The target is an HPt domain-containing protein from Leeuwenhoekiella, possibly a single domain of it, and the binder is a nanobody.

Target sequence: MLNTMDAPNLLKIKEISGGMTDFEQEMLQIIKEELPEEIEQYHSNLEAKDFLKTAGDVHKLKHKISILNMKHGYETAVTYENELRAGRPTSAQDFEAVLNKMVVFVNQL

Starting nanobody: QLQLVESGGGLVQAGGSMRLSCAASRNVDFYLYGWHRQAPGKQRELVAKIFRRLTGYADSVKGRFTISRDNTKNTVYLQMNSLKVEDTAVYYCAADDLVDDEDYWGQGTQVTVSS

Structure prediction before any mutation:
């Protein structure tokens, strides 16, 4: 699907919150708190070329990508995680683009 | 295939307490768990949700019900205090795999609150 459907949004968070506004806001707060640390850990492990640890970091980040309803970004993360576990991380730039979209969105919440 | 089995229901007097358990066949970090209930002749309604450390409650049960989980036992609990006759329902445990959009449901446990 084309990238116009891949902008981060709150549709999935609202669906899973089921009208529980406090639950929705606390989920957003957890994402805001965790995302910078998870991204920093990802960059540190990638820079050290520890591809198995980096794959674990991508695994955590792809759940946030899914919760923010980024369907193409999630597929990119799955592919990239598999590449890292195989020692051949060729999708790193594509994944970085997904992270940048997510960070911009999260910072505006 | 996640399997959910509820237990702990039964008959209790108004003002009493009861704890429901939902045993899951495996534990996964990212599942959203919840309790729903359905009273006779009414629609099923959300009672409580738990995701990691987050909990949420329907207004009708806030302050009386507490959802919790024990990951070492793969079990989610609903502690129900200060029970009212209107809490009478079949209570269902549900889990949502937020990655694959798959929902799992238990078969339910009856809670009956007598005056």
């Amino acid at each position: 699907m084309l990238n116009t459907m891949d902008a981060p949004n709150l549709l999935k968070i609202k669906e899973i919150s089921g009208g529980m506004t406090d639950f929705e806001q606390e989920m957003l707060q957890i994402i805001k708190e965790e995302l910078p640390e998870e991204i920093e850990q990802y960059h540190s492990n990638l820079e050290a070329k520890d591809f198995l640890k980096t794959a674990g970091d991508v695994h955590k980040l792809k759940h946030k990508i899914s919760i923010l309803n980024m369907k193409h970004g999630y597929e990119t993360a799955v592919t990239y995680e598999n590449e890292l576990r195989a020692g051949r991380p060729t999708s790193a730039q594509d994944f970085e683009a997904v992270l940048n979209k997510m960070v911009v969105f999260v910072n505006q919440l | 295939q996640l399997q959910l089995v509820e237990s702990g229901g039964g008959l209790v007097q108004a003002g009493g307490s009861m704890r429901l358990s939902c045993a899951a066949s495996r534990n996964v970090d990212f599942y959203l768990y919840g309790w729903h209930r359905q009273a006779p002749g009414k629609q099923r309604e959300l009672v409580a949700k738990i995701f990691r450390r987050l909990t949420g409650y329907a207004d009708s049960v806030k302050g009386r019900f507490t959802i919790s989980r024990d990951n070492t036992k793969n079990t989610v609990y609903l502690q129900m205090n200060s029970l009212k006759v209107e809490d009478t329902a079949v209570y269902y445990c549900a889990a949502d795999d937020l990655v694959d959009d798959e929902d799992y449901w238990g078969q339910g446990t009856q809670v009956t609150v007598s005056s």

The site is mostly helical. Target residues I16, M20, F23, M27, I30 and I67 offer a nonpolar surface, accompanied by charged K12, E33 and E34 and polar H59, H63, S66 and Y74. All structures and binding outcomes here come from computed models of the complex, not from measurement. Numbering is sequential along each chain and follows no antibody scheme. Each design is compared with the baseline, the best design so far, initially the starting nanobody.

## Design 1

Here is the call for K49W+L54I+T55A: predicted binding is down. In the baseline's CDR2, K49 hydrogen-bonds to the backbone of target I16, and L54 lies across target F23, E26, M27 and I30. The variant cannot be placed reliably, so its contacts offer no explanation.

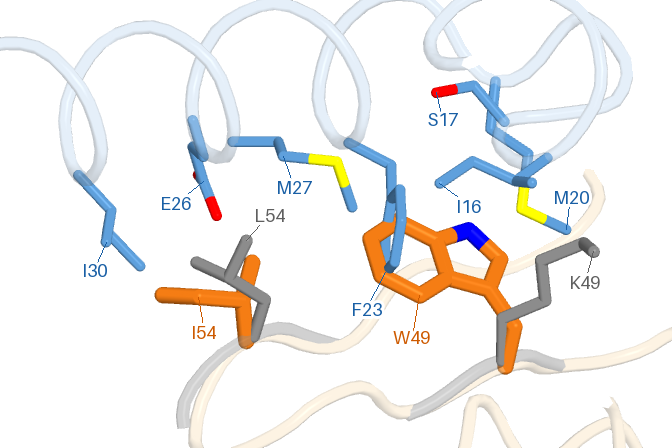
L54I and K49W overlaid on the baseline pose near target I16, F23 and I30, with old side chains gray, new ones orange and target residues blue. Each close-up shows one of several predicted models, with close polar atoms joined by dashes; only those that persist from model to model count as bonds in the text.

## Design 2

F30T+R52N+L54H is evaluated for binding, and the computed call is unfavorable. It replaces the binder residues that meet target H63, E34 and the nonpolar surface around F23. More polar side chains at 30 and 54 may fit poorly, but the pose is too uncertain to tell.

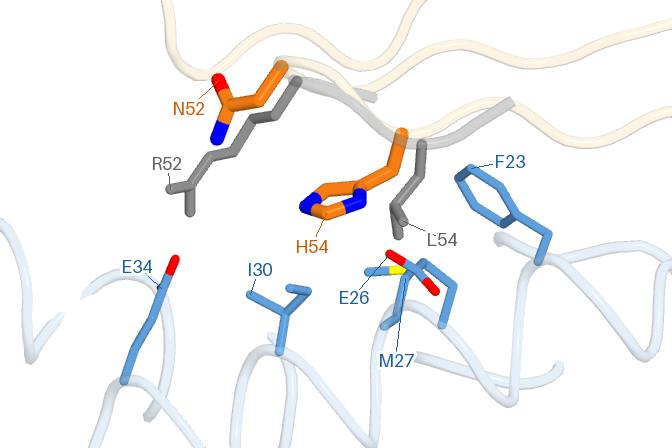
L54H and R52N near target F23, M27, I30 and E34.

## Design 3

Given F30G, the model expects essentially unaltered binding, and the baseline stays. Removing this CDR1 ring ends its contact with target H63, which suggests that the contact contributes little net benefit.

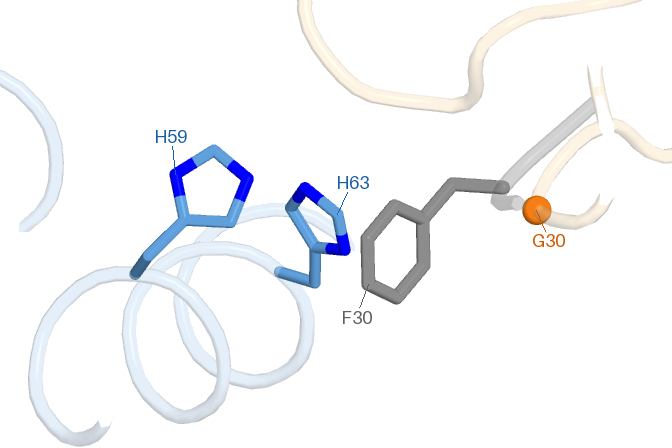
F30G beside target H59 and H63.

## Design 4

For F30W+R53P, predicted binding is steady. Binder W30 rests on target H63 as phenylalanine does, while P53 gives up target I30. Binder L32 and F51 also lose target F23. Neither substitution is kept.

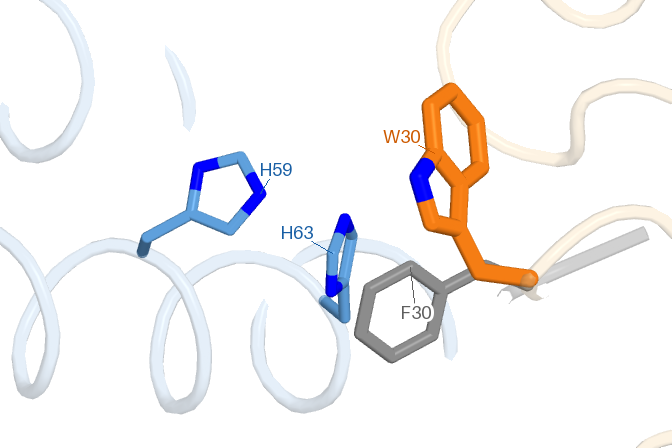
F30W beside target H59 and H63.

## Design 5

Under F51I+R53T+Y57A, the interaction is predicted to be largely unaffected. Binder I51 keeps target F23 but loses M27, T53 leaves target I30, and position 57 still only grazes target M20. The thinner packing appears tolerated, but the baseline stands.

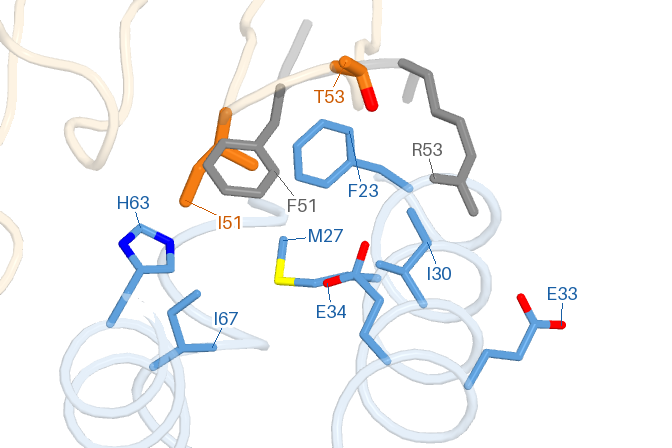
F51I and R53T near target F23, M27 and I30.

## Design 6

Modelled binding after F30S+L32W+G56M: reduced. Binder W32 adds contact with target M27, and M56 reaches target M20 and F23. However, binder K49 loses target F23, and F51 loses target F23 and M27. The added bulk may displace more useful packing.

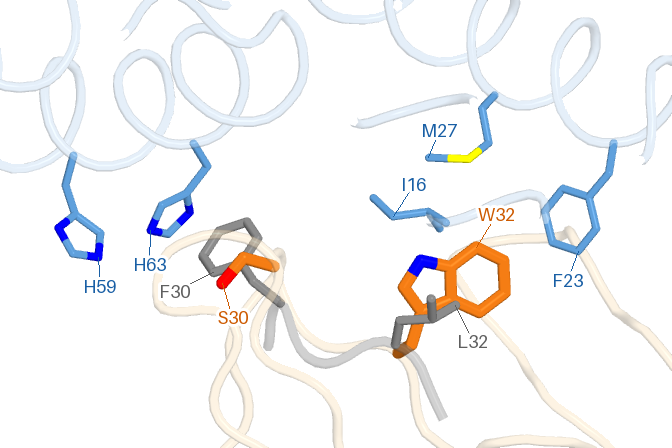
L32W and F30S near target I16, F23, M27 and H63.

## Design 7

The call for F51Y+R52K+L54F is that predicted binding is down. Binder Y51 gains a hydrogen bond to target H63, and K52 preserves the salt bridge to target E34. F54, though, loses target F23 and M27, so a ring may fit there less well than leucine.

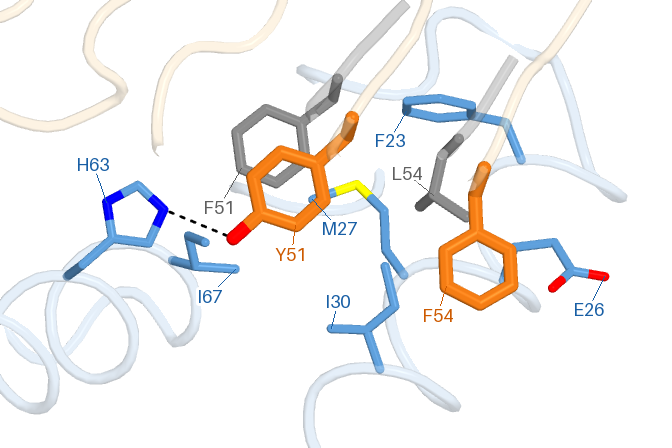
L54F and F51Y near target F23, M27, I30 and H63.

## Design 8

K49Y+L54R+L98Y receives an unfavorable binding prediction. It puts a charge at binder position 54, which faces mostly nonpolar residues, and replaces K49 and L98, both in contact with target I16. No dependable pose emerges, leaving the cause open.

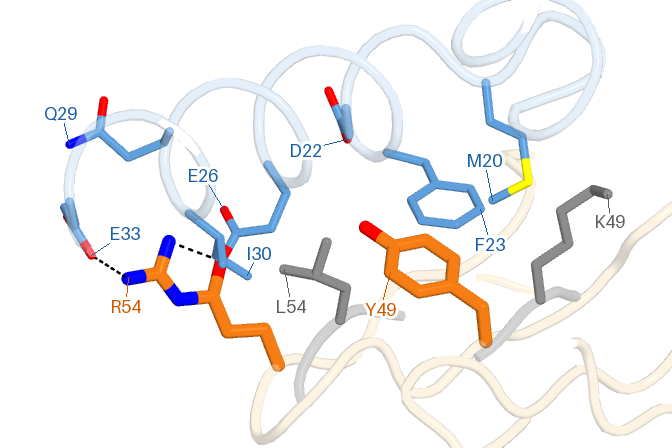
L54R and K49Y near target M20, F23, E26 and I30.

## Design 9

Given R52L+L54V, the model expects greatly improved binding, and this becomes the baseline. Binder R52 pairs with target E34 but also sits near the positive target K64; leucine removes both attraction and repulsion, and just brushes target I67. The smaller V54 retains target F23, E26 and M27.

Elsewhere, binder F30 gains target S66 and I67, and K49 adds a hydrogen bond to the backbone of target S17, although L32 loses target F23 and L98 its bond to target S66. Charge relief and a resettled fit are plausible causes, but neither substitution is tested alone.

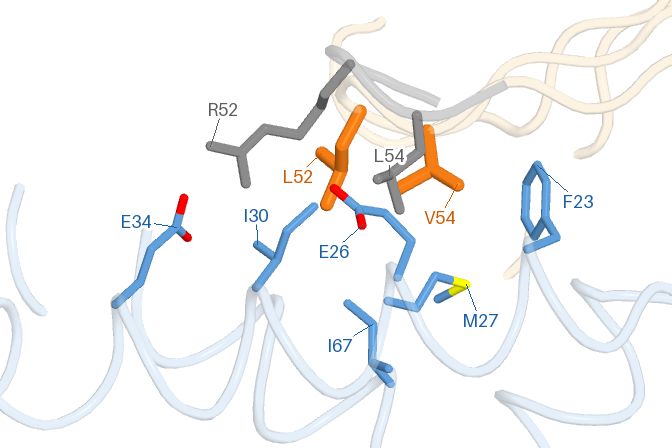
L54V and R52L near target F23, M27, E34 and I67.

## Design 10

For F30M+G56D+L98I, computed binding is lower. Binder M30 loses target S66, and I98 lacks the backbone hydrogen bond to target K12. D56 brings a carboxylate against target F23, probably a costly place to shed water.

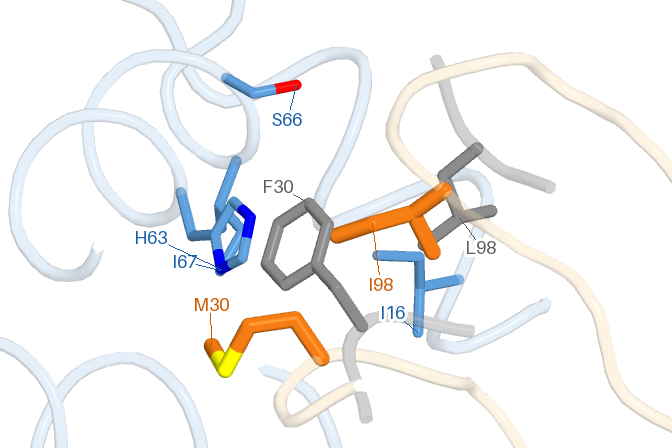
F30M and L98I near target I16, H63, S66 and I67.

## Design 11

Under L32F+T55S, the interaction is predicted to be disfavored. Binder F32 extends beyond target I16 to F23 and M27, while S55 stays peripheral. Despite other new contacts, binder F30 loses target S66 and I67, and K49 its bond to target S17. As in design 6, an aromatic residue at 32 may unsettle its neighbors.

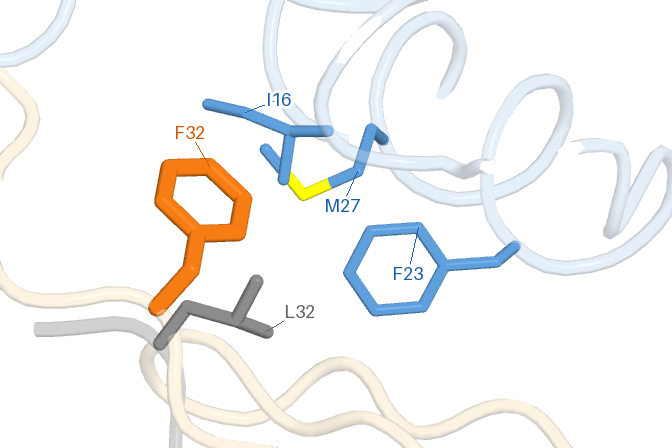
L32F beside target I16, F23 and M27.

## Design 12

Expected binding after K49Y+T55N+V99W: sharply reduced. Tyrosine is unlikely to reproduce binder K49's hydrogen bonds to the backbone of target I16 and S17, and W99 adds bulk where valine meets target Y74. Without a trustworthy pose, both explanations remain conjecture.

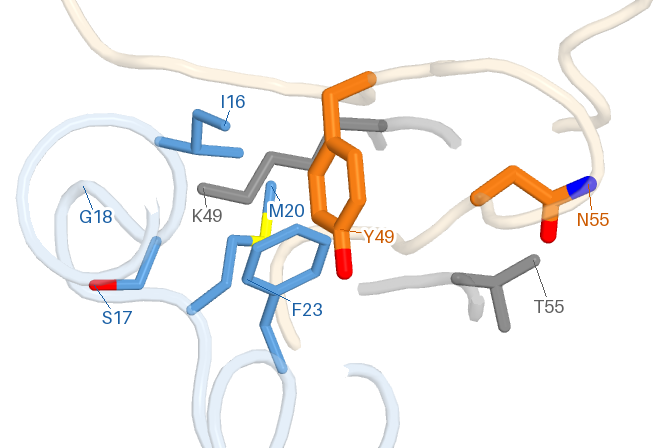
K49Y and T55N near target I16, S17, M20 and F23.

## Design 13

Here is the call for F30G on the current baseline: predicted binding is up, and the substitution is kept. The ring's packing on target H63, S66 and I67 disappears, but binder D29 now hydrogen-bonds to target H59 and H63. Glycine may give CDR1 the room or flexibility to present that aspartate. Its neutral result in design 3 suggests that the benefit depends on R52L+L54V.

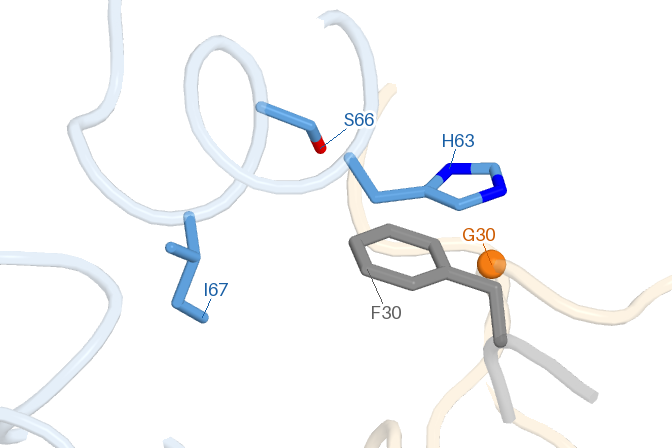
F30G beside target H63, S66 and I67.

## Design 14

Y33V+F51L+V99P is evaluated for binding, and the computed call is favorable; all are carried forward. Binder L51 keeps target M27 and I67 while releasing I16, and L52 settles onto target I67. P99 adds target S66 to the Y74 contact and may stiffen CDR3. Binder V33 makes no lasting contact, and individual contributions are unresolved.

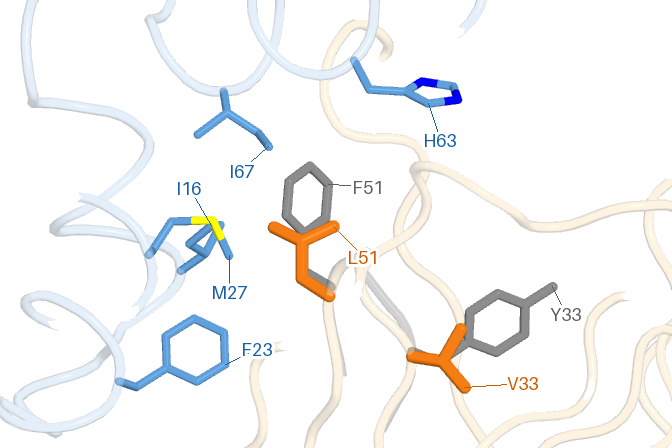
F51L and Y33V with target I16, M27 and I67.

## Design 15

Given D96L+D100T+D103T, the model expects improved binding, making this the baseline. Contacts do not explain the gain: binder L96 only skims target I16, and neither threonine engages the target. Removing negative charge from CDR3 might help near a site with several glutamates.

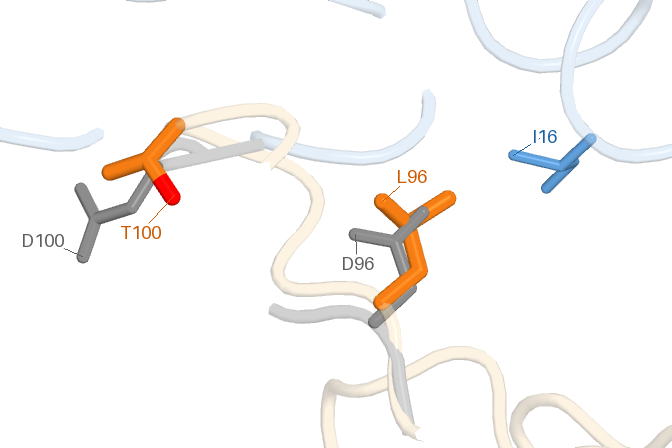
D96L and D100T with target I16.

## Design 16

For N27V+L52F, modelled binding holds steady, so neither is adopted. Binder V27 drops a marginal contact with target H59, and F52 trades target I67 for M27 and H63, apparently an even exchange.

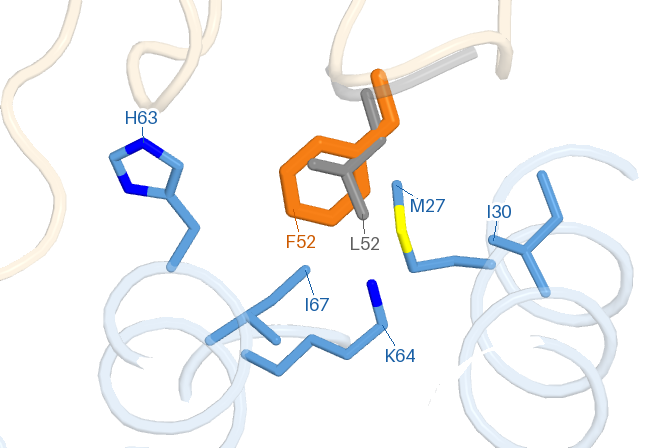
L52F near target M27, H63 and I67.

## Design 17

Under R53G+L96Y, the interaction is predicted to be about the same, and the baseline stays. Binder R53's packing on target I30 and salt bridges to E33 and E34 are lost. Y96 hydrogen-bonds to target K12 and E15 and lies against I16, so gains in CDR3 may offset losses in CDR2.

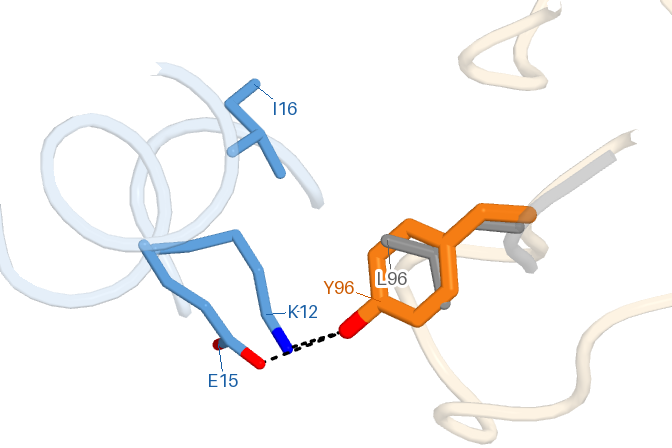
L96Y beside target K12, E15 and I16.

## Design 18

Predicted binding after G30R+L51Y: greatly reduced. Binder R30 hardly engages the target, and Y51 keeps target M27 and I67. The losses fall on neighbors: binder D29 stops packing against target H63, L52 leaves target I67, and R53 loses its salt bridge to target E33. Either larger side chain could be shifting the loops.

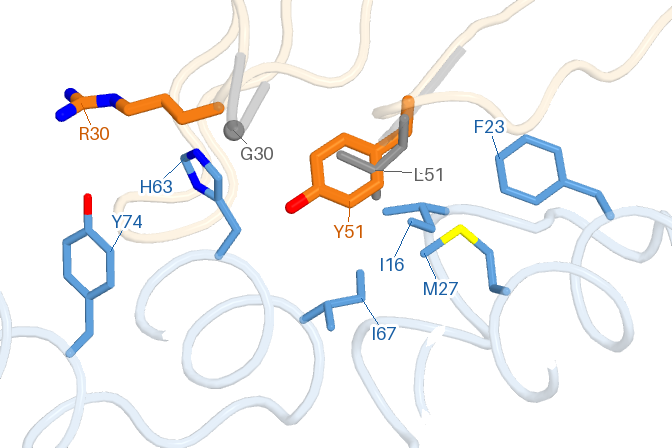
L51Y and G30R near target M27, H63, I67 and Y74.

## What the target wants

The best overall is design 15, with a confidently modelled interface and predicted binding far better than the start. It carries F30G+Y33V+F51L+R52L+L54V+D96L+V99P+D100T+D103T.

Final nanobody: QLQLVESGGGLVQAGGSMRLSCAASRNVDGYLVGWHRQAPGKQRELVAKILLRVTGYADSVKGRFTISRDNTKNTVYLQMNSLKVEDTAVYYCAALDLPTDETYWGQGTQVTVSS

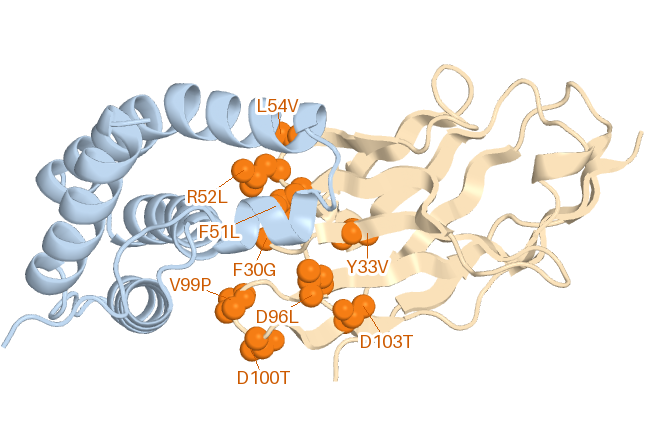
The final complex, with the target pale blue, the binder pale orange and side chains that differ from the start as orange spheres.

The predictions favor modest aliphatic side chains on the target's nonpolar surface: binder L32 on target I16, L51 and L52 around target I67, and V54 across target F23, M27 and I30. Around these, they favor binder K49 bonding to the backbone of target I16 and S17, and D29, with glycine next to it, reaching target H59 and H63. Binder R53 pairs with target E33 and E34, though it appears replaceable. The preferred CDR3 is less acidic, sets P99 against target S66 and Y74, and holds target K12 through D101 and the L98 backbone.

The predictions discourage replacing binder K49, or placing aromatic residues at 32 or 54 or tyrosine at 51, although each warning rests on combined substitutions. A larger side chain that adds contacts here often comes with losses among its neighbors, so the models favor preserving the fit of the whole interface.